Minibinder variants against a lipoate–protein ligase

The starting design is an 89-residue minibinder that lays its second strand along the edge of a sheet in the target, a lipoate–protein ligase from Methanomassiliicoccales. All structures and outcomes here are computed, and none has been confirmed by experiment.

Target sequence: MERRVRVAGGKTLVLDVDCQGEEVVRIRISGDFFFYPEEGLAKLESFLVEEKVWKANDPGAIIADYLSENDLRAVGFGPSDLAFLLRGSKC

Starting design: GYYLRVVFWKEANPKDSAAFRYSIKEPRDAIETLRKMVADPDNRAIIRKFDMVKLYLLDADGNELSAHTALVDDFLGGPAEVARQLLNN

Folding the sequences together gives this model.
């Protein structure tokens, strides 16, 4: 399942969610952004699935804290953009 | 579908790195995707800070189908040519 949003400045953010039955098993983030350092993107994707961030009261705050705590940075989207896409992610 | 993963780094400090990932419908879409990436001045300003680039063509499951390493200067000067090298591997 693919979800797409246009971020400020005309940039695109895309979330691909893979399901096994009713369970989310994988999340892929793609779009018009740079993610620092390169290995952090996969870690973020795993974190979102492992902690079921889409079920939280404030997914944006959780994402922001994770990025800060792990010295990760995205240019082209913010935590709220990703949280918006996650909100509708369910199998 | 497919993914195009692009990794930039500095030779002197490879931990100084950035990733770009784009969802594409078919492998040849990498050519226009990379041309558009490099055509954007904001992207060029970011990319110019690095020395090396590695391109990956991935299937829908994330498995590597092809990869190609280039100098950032060659990538910025000829993104379509670099994309063709990726696709010909």
């Amino acid at each position: 399942m693919e979800r797409r949003v246009r971020v400020a400045g005309g940039k695109t953010l895309v979330l691909d969610v893979d399901c096994q039955g009713e369970e989310v098993v994988r999340i892929r983030i793609s779009g018009d952004f740079f993610f620092y350092p390169e290995e952090g993107l996969a870690k973020l994707e795993s974190f979102l699935v492992e902690e079921k961030v889409w079920k939280a009261n404030d997914p944006g705050a959780i994402i922001a804290d994770y990025l800060s705590e792990n010295d990760l940075r995205a240019v082209g989207f913010g935590p709220s953009d990703l949280a918006f896409l996650l909100r509708g992610s369910k199998c | 579908g497919y993914y195009l993963r692009v990794v930039f780094w500095k030779e002197a400090n490879p931990k100084d790195s950035a990733a770009f990932r784009y969802s594409i419908k078919e492998p040849r879409d990498a050519i226009e995707t990379l041309r558009k990436m490099v055509a954007d001045p904001d992207n060029r300003a970011i990319i110019r800070k690095f020395d090396m680039v590695k391109l990956y063509l991935l299937d829908a499951d994330g498995n590597e189908l092809s990869a190609h390493t280039a100098l950032v200067d060659d990538f910025l000067g000829g993104p379509a040519e670099v994309a063709r090298q990726l696709l010909n591997n």

Binder Ala19 and Arg21 form backbone hydrogen bonds with target Phe35 and Gly31, respectively. Beside this pairing, binder Phe8, Met37, Asn43, Ile46 and Ile47 surround target Phe34. Salt bridges join binder Arg21 to target Glu45, binder Asp40 to target Lys11, and binder Asp61 to target Arg26. Each round mutates the template, meaning the best binder so far, and is judged against it.

Round 1. Engineered into the template, p.Ala19Tyr/p.Phe20Tyr greatly loosens predicted binding. Binder Tyr19 keeps the backbone pairing and reaches target Phe35, Glu38 and Leu41. Binder Tyr20 hydrogen-bonds to target Asp32, which the phenylalanine only grazed. However, binder Ser17 and Arg21 lose their packing against target Glu38 and Leu41, respectively. The added bulk may unsettle the strand, though neither mutation can be blamed alone.

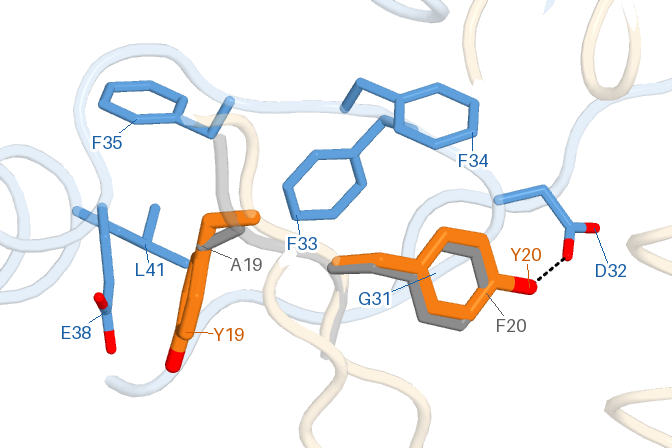
Binder p.Ala19Tyr/p.Phe20Tyr near target Asp32, Phe35, Glu38 and Leu41, with old side chains in gray, new ones in orange and target residues in blue. Only one of the repeated predictions is pictured each time, with dashes for its possible hydrogen bonds; only those that persist from model to model count as bonds in the text.

Round 2. For p.Arg21Leu, predicted affinity is about flat, and the template stays. Leucine gives up the salt bridge to target Glu45 but removes a positive charge beside target Arg28 and rests against that residue instead. The backbone bond to target Gly31 survives, and the electrostatic loss and gain may roughly cancel.

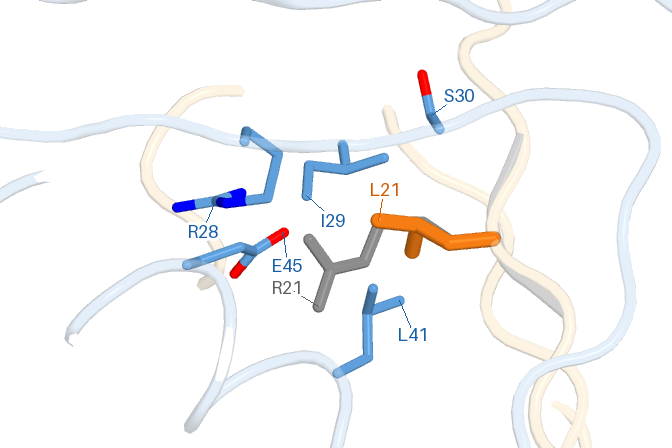
Binder p.Arg21Leu with target Arg28, Ser30, Leu41 and Glu45.

Round 3. Think of p.Met37Trp/p.Ile47Ala as neutral for modelled binding; it is not kept. Binder Trp37 meets target Phe34 as methionine did, while binder positions 43 and 47 lose touch with that ring. Binder Tyr22 gains a hydrogen bond to target Asp32. The larger side chain might offset the smaller one, but neither is tested separately.

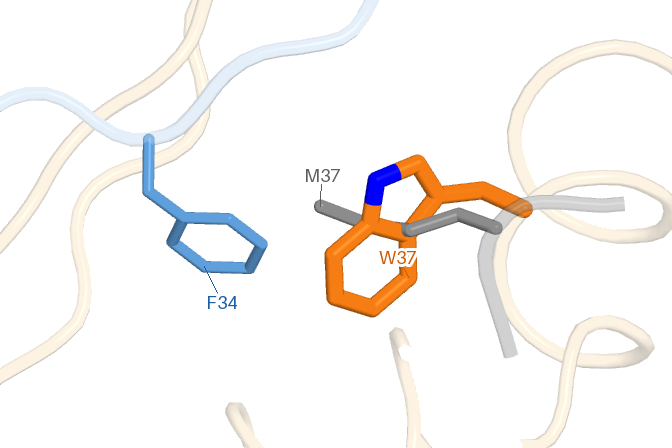
Binder p.Met37Trp beside target Phe34.

Round 4. The p.Asn43Ile/p.Asp61Tyr variant is predicted to bind far worse. Binder Ile43 still contacts target Phe34. Binder Tyr61 trades the salt bridge to target Arg26 and the backbone bond to target Arg28 for a backbone bond to Arg26, and binder Tyr3 leaves target Arg28. Either the lost charge or the lost polar amide could contribute.

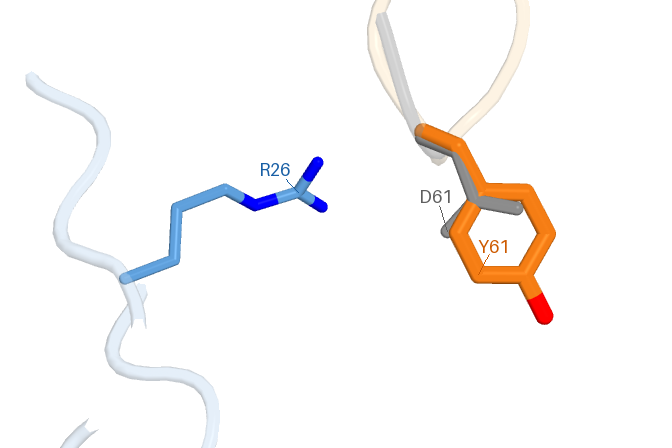
Binder p.Asp61Tyr beside target Arg26.

Round 5. The p.Arg21Tyr/p.Asp61Leu variant loses a great deal of computed affinity. Both positions still make backbone hydrogen bonds, but the salt bridges to target Glu45 and Arg26 disappear together. Since position 21 tolerates leucine, loss of the Glu45 bridge alone is an unlikely explanation.

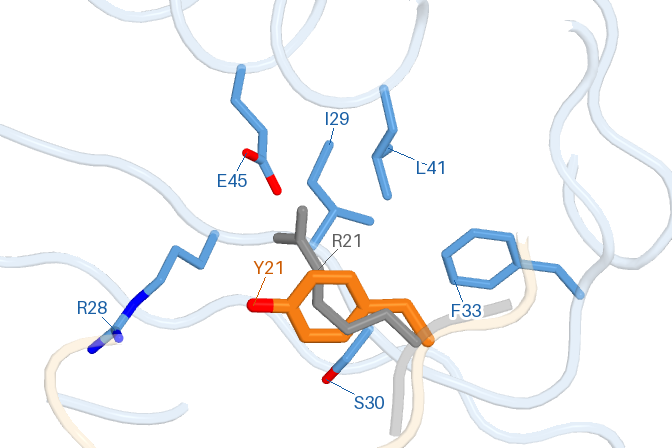
Binder p.Arg21Tyr among target Arg28, Ser30, Leu41 and Glu45.

Round 6. Set against the template, p.Phe8Ala/p.Arg21Ala is far inferior in predicted binding. It removes a binder ring that lay against target Phe34, along with the side chain that reached target Ser30, Leu41 and Glu45. The variant cannot be placed reliably on the target, so lost packing is only a plausible cause.

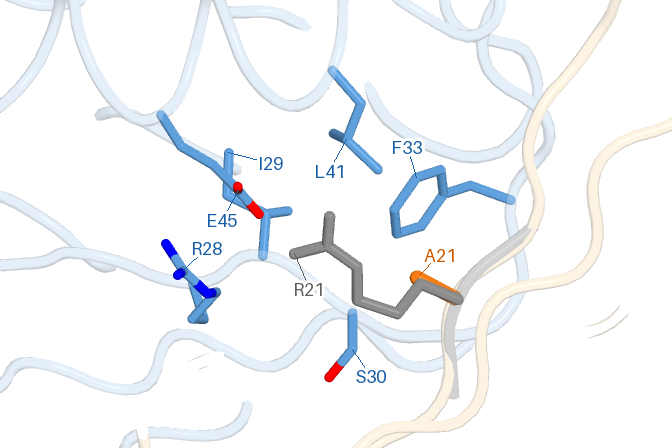
Binder p.Arg21Ala with target Arg28, Ser30, Leu41 and Glu45.

Round 7. Introducing p.Phe50Arg sharply weakens modelled binding. In this binder loop, arginine lies against target Tyr36, which phenylalanine only brushed, and binder Ile46 gains contact with target Val75. These additions do not explain the drop. The phenylalanine may instead support the binder's own fold.

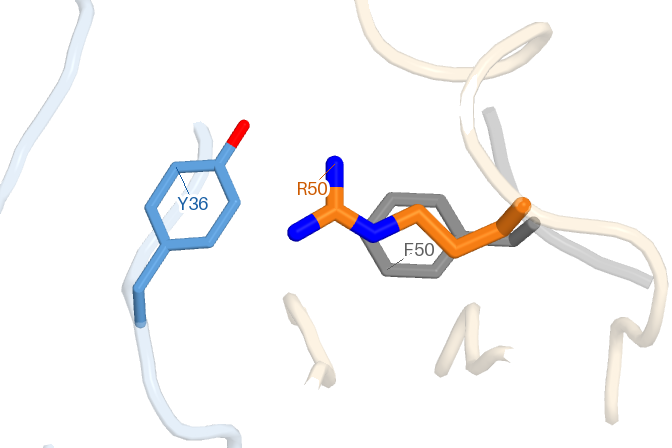
Binder p.Phe50Arg beside target Tyr36.

Round 8. With p.Tyr22Phe, predicted affinity goes down. Either ring sits against target Gly31, and binder Phe20 gains packing with target Asp32 and Phe34. The hydroxyl appears to matter, although the contacts do not show why.

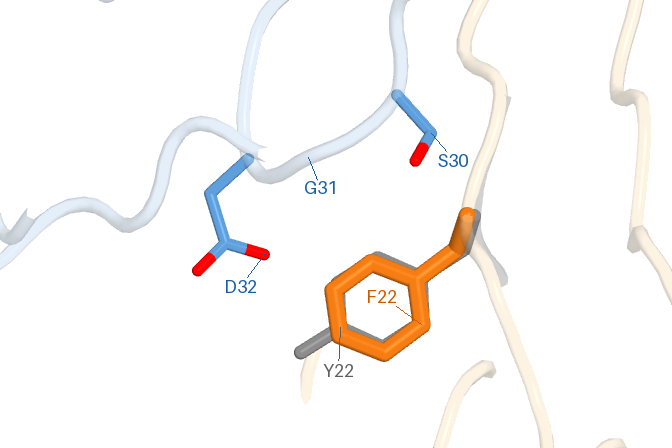
Binder p.Tyr22Phe with target Ser30, Gly31 and Asp32.

Round 9. Think of p.Ala18Ile as a large downgrade to expected binding. Binder Ala18, in the pairing strand, tucks its methyl group against target Tyr36. Isoleucine yields no dependable model of the complex. A branched side chain may simply not fit where the chains approach so closely.

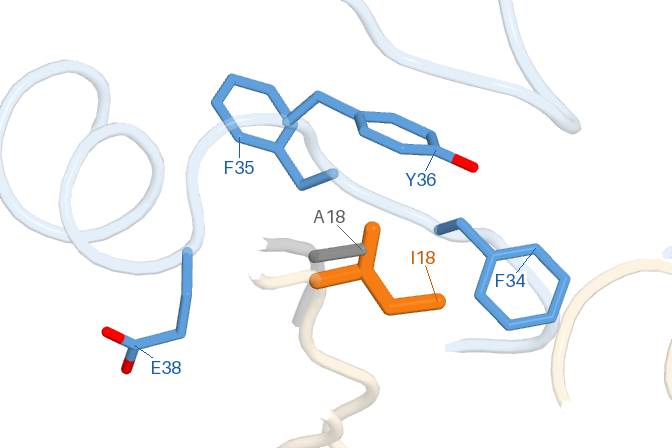
Binder p.Ala18Ile near target Phe34, Phe35, Tyr36 and Glu38.

Round 10. The p.Phe50Met variant is computed to bind much worse, so the starting design remains the template. Methionine, like phenylalanine, only skims target Tyr36. Other contacts shift, with binder Met37 leaving target Phe34 and binder Ala18 meeting it. Because a charged and a nonpolar replacement both fare poorly, the aromatic shape at position 50 may be what counts.

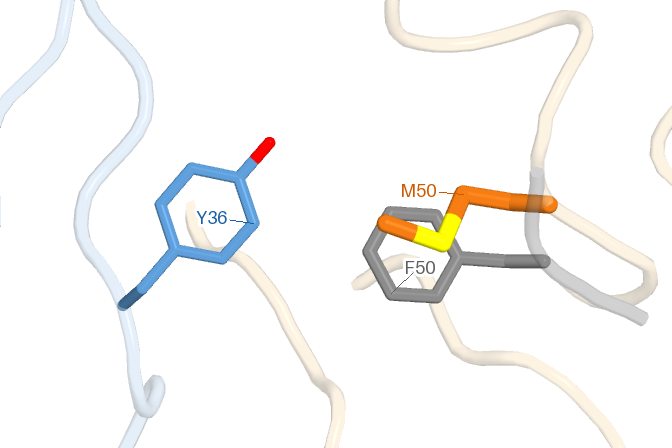
Binder p.Phe50Met beside target Tyr36.

Round 11. The p.Asp40Pro variant gains predicted affinity and becomes the template. The salt bridge to target Lys11 is gone and proline makes no lasting target contact, so the contacts do not account for the gain. Proline restricts backbone motion and may steady the loop between the binder helices that flank target Phe34.

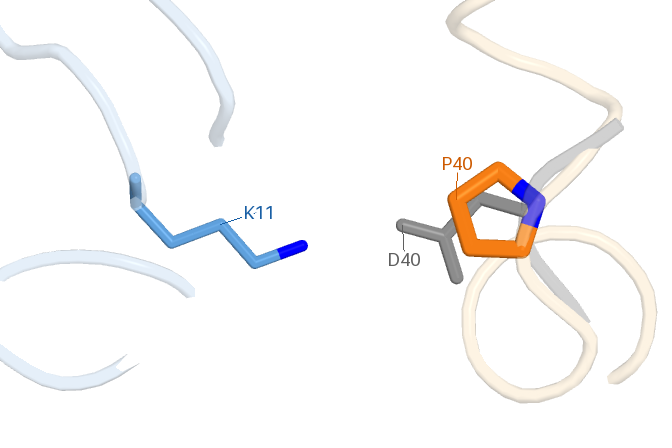
Binder p.Asp40Pro with target Lys11.

Round 12. Compared with the new template, p.Ala19Val/p.Ala60Arg is superior in modelled binding, and both mutations are carried forward. Binder Val19 keeps its backbone bond and extends its packing from target Glu38 to Phe35 and Leu41, while binder Arg21 leaves that leucine. Binder Arg60 forms a salt bridge with target Asp16, and its backbone bond moves from target Arg28 to Arg26. Compact nonpolar filling and the new charge pair could each help, but their shares are unknown.

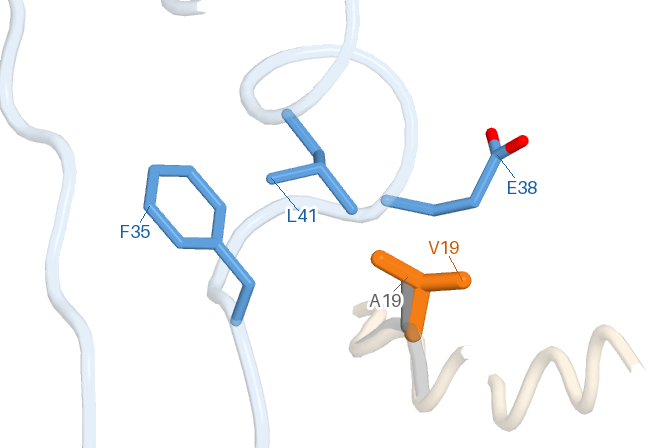
Binder p.Ala19Val with target Phe35, Glu38 and Leu41.

Round 13. Built into the template, p.Lys15Arg/p.Asp61Glu roughly preserves predicted binding and is not adopted. Binder position 15 stays at the fringe of target Pro37. Binder Glu61 retains the salt bridge to target Arg26, though not the backbone bond to target Arg28. Both mutations conserve charge, which fits the similar outcome.

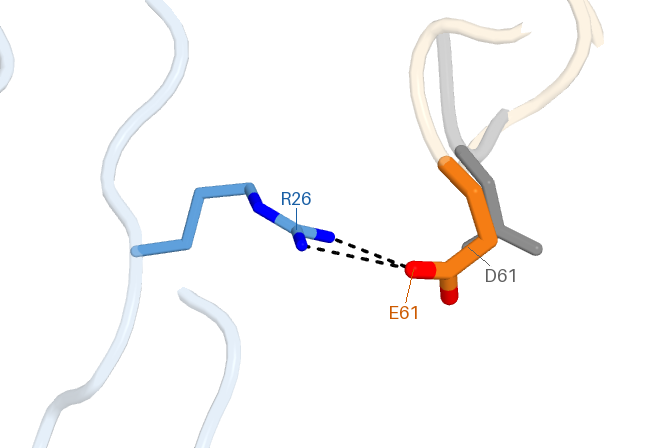
Binder p.Asp61Glu beside target Arg26.

Round 14. For p.Val19Lys/p.Ile46Val, computed affinity falls steeply. No trustworthy bound arrangement emerges, so only the old contacts offer clues. Lysine brings a long, charged side chain to where valine met target Phe35 and Leu41, which may be costly even with target Glu38 nearby. Shortening binder Ile46 could also thin the packing around target Phe34.

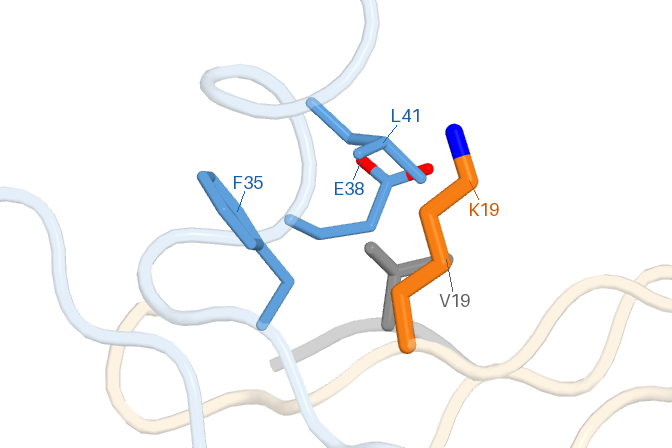
Binder p.Val19Lys with target Phe35, Glu38 and Leu41.

Round 15. Think of p.Arg21Glu as neutral for predicted binding, leaving the template unchanged. Reversing the charge replaces an unfavorable neighbor, target Arg28, with another, target Glu45. Contacts with target Ile29 and Ser30 lapse, but the backbone bond to target Gly31 holds. As with leucine, this suggests that the backbone matters more here than the charge.

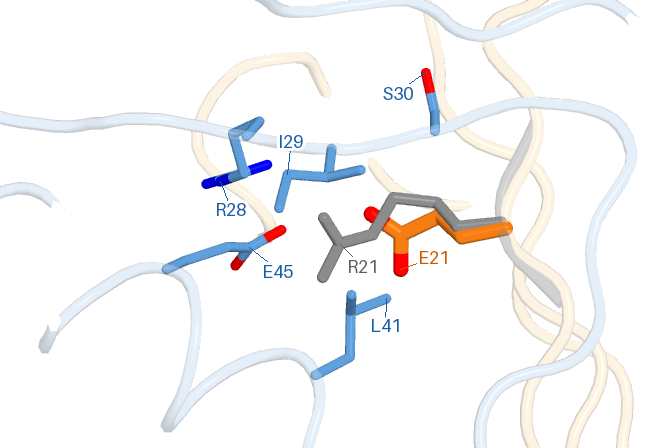
Binder p.Arg21Glu with target Arg28, Ile29, Ser30 and Glu45.

Round 16. The p.Val7Ile variant is expected to bind about as well as the template and is set aside. Either side chain leans on target Glu38 from the binder's first strand. Elsewhere, binder Arg60 gains a salt bridge to target Glu2 and binder Asp61 loses its backbone bond to target Arg28. There seems to be room for the extra carbon, with little benefit from it.

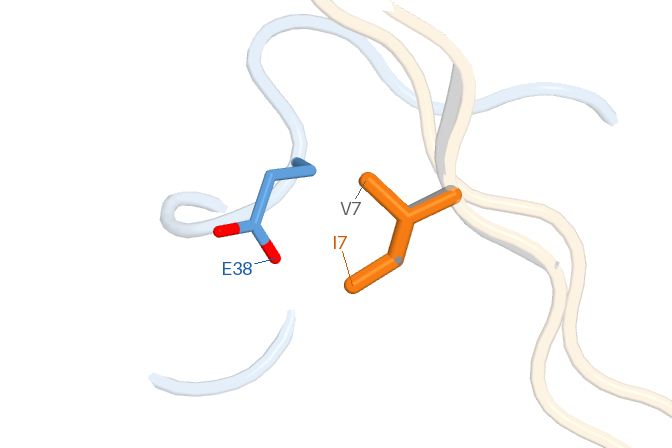
Binder p.Val7Ile beside target Glu38.

Round 17. The p.Phe20Ser variant gains modelled affinity and becomes the template. Phenylalanine made only glancing contact with target Gly31, Asp32 and Phe33, whereas serine hydrogen-bonds to the backbone of Phe33. A small polar group appears to suit this target loop better than a loosely seated ring, even though binder Val19 loses its packing with target Phe35.

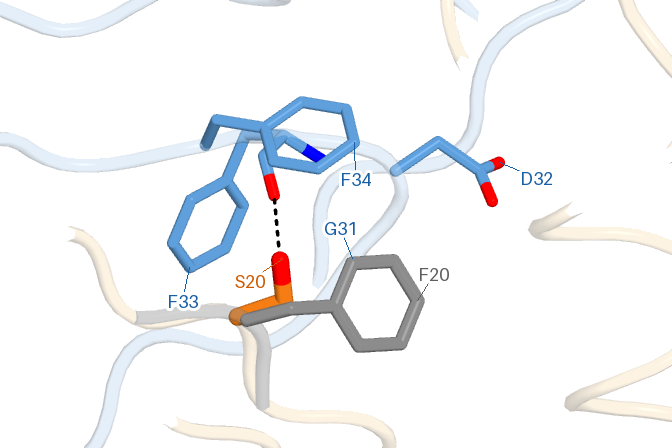
Binder p.Phe20Ser with target Gly31, Asp32, Phe33 and Phe34.

Round 18. Set against this template, p.Tyr3Phe is about equal in predicted binding and is not retained. The hydrogen bond to target Asp16 gives way to plain packing, and the ring stays against target Arg28. This hydroxyl appears dispensable, unlike that of binder Tyr22.

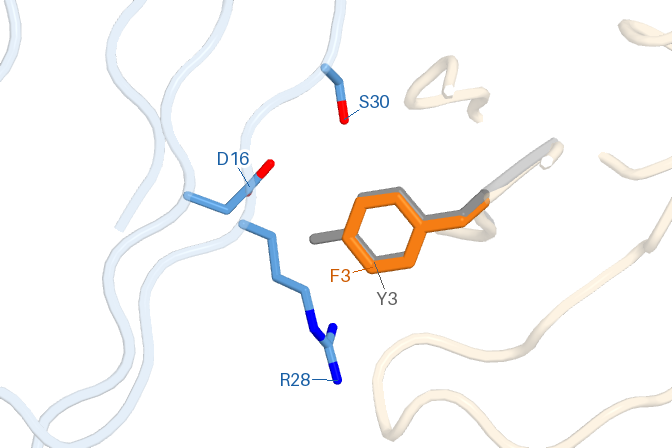
Binder p.Tyr3Phe with target Asp16, Arg28 and Ser30.

Round 19. Engineered in alone, p.Asp61Tyr leaves computed binding about the same, and the template stands. The salt bridge to target Arg26 dwindles to a faint contact, while binder Tyr3 settles against target Asp16. This hints that p.Asn43Ile, or the combination, caused the drop in round 4, although the template has changed since then.

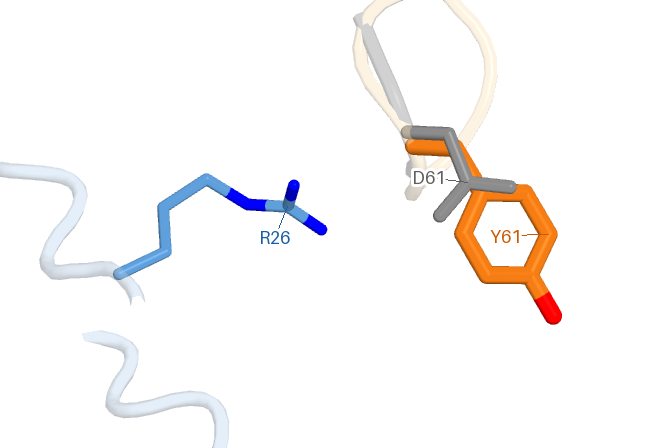
Binder p.Asp61Tyr with target Arg26.

The best design overall is the round 17 template, p.Ala19Val/p.Phe20Ser/p.Asp40Pro/p.Ala60Arg. It is predicted to bind far better than the starting design, and its interface is modelled with confidence.

Final design: GYYLRVVFWKEANPKDSAVSRYSIKEPRDAIETLRKMVAPPDNRAIIRKFDMVKLYLLDRDGNELSAHTALVDDFLGGPAEVARQLLNN

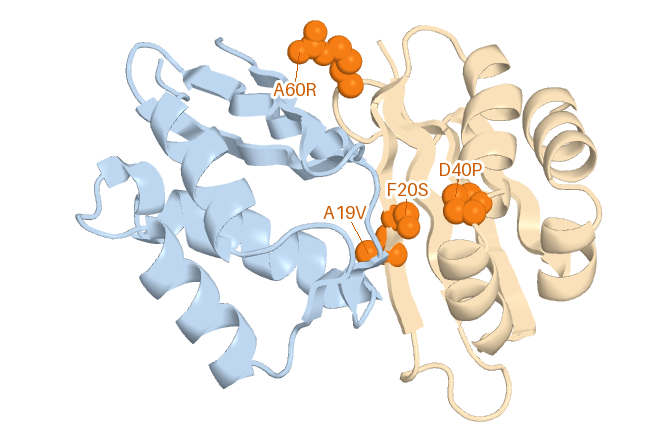
The whole final complex, with the target in pale blue, the binder in pale orange and side chains that differ from the start as orange spheres.

The predictions favor a binder strand that pairs with the backbone of target Phe35 and Gly31 through binder positions 19 and 21. Along that strand they prefer small side chains: alanine at 18, serine at 20 to bond with the target backbone, and valine at 19, whose benefit is seen only together with binder Arg60. Binder Phe8, Met37, Asn43, Ile46 and Ile47 supply a largely nonpolar cradle for target Phe34. The predictions also favor keeping binder Tyr22 against target Gly31, binder Phe50 beside target Tyr36, and proline in the binder loop at 40.

Individual salt bridges seem to matter less. Binder position 21 accepts leucine or glutamate, position 61 accepts tyrosine in the best design, and the bridge from binder Arg60 is not among the final contacts. The changes to avoid are isoleucine at 18, removal of the hydroxyl at 22, and flexible replacements for the ring at 50. Tyrosine or lysine at 19, alanine at 8, isoleucine at 43, and tyrosine at 21 with leucine at 61 also warrant caution, though their predicted losses all come from paired mutations.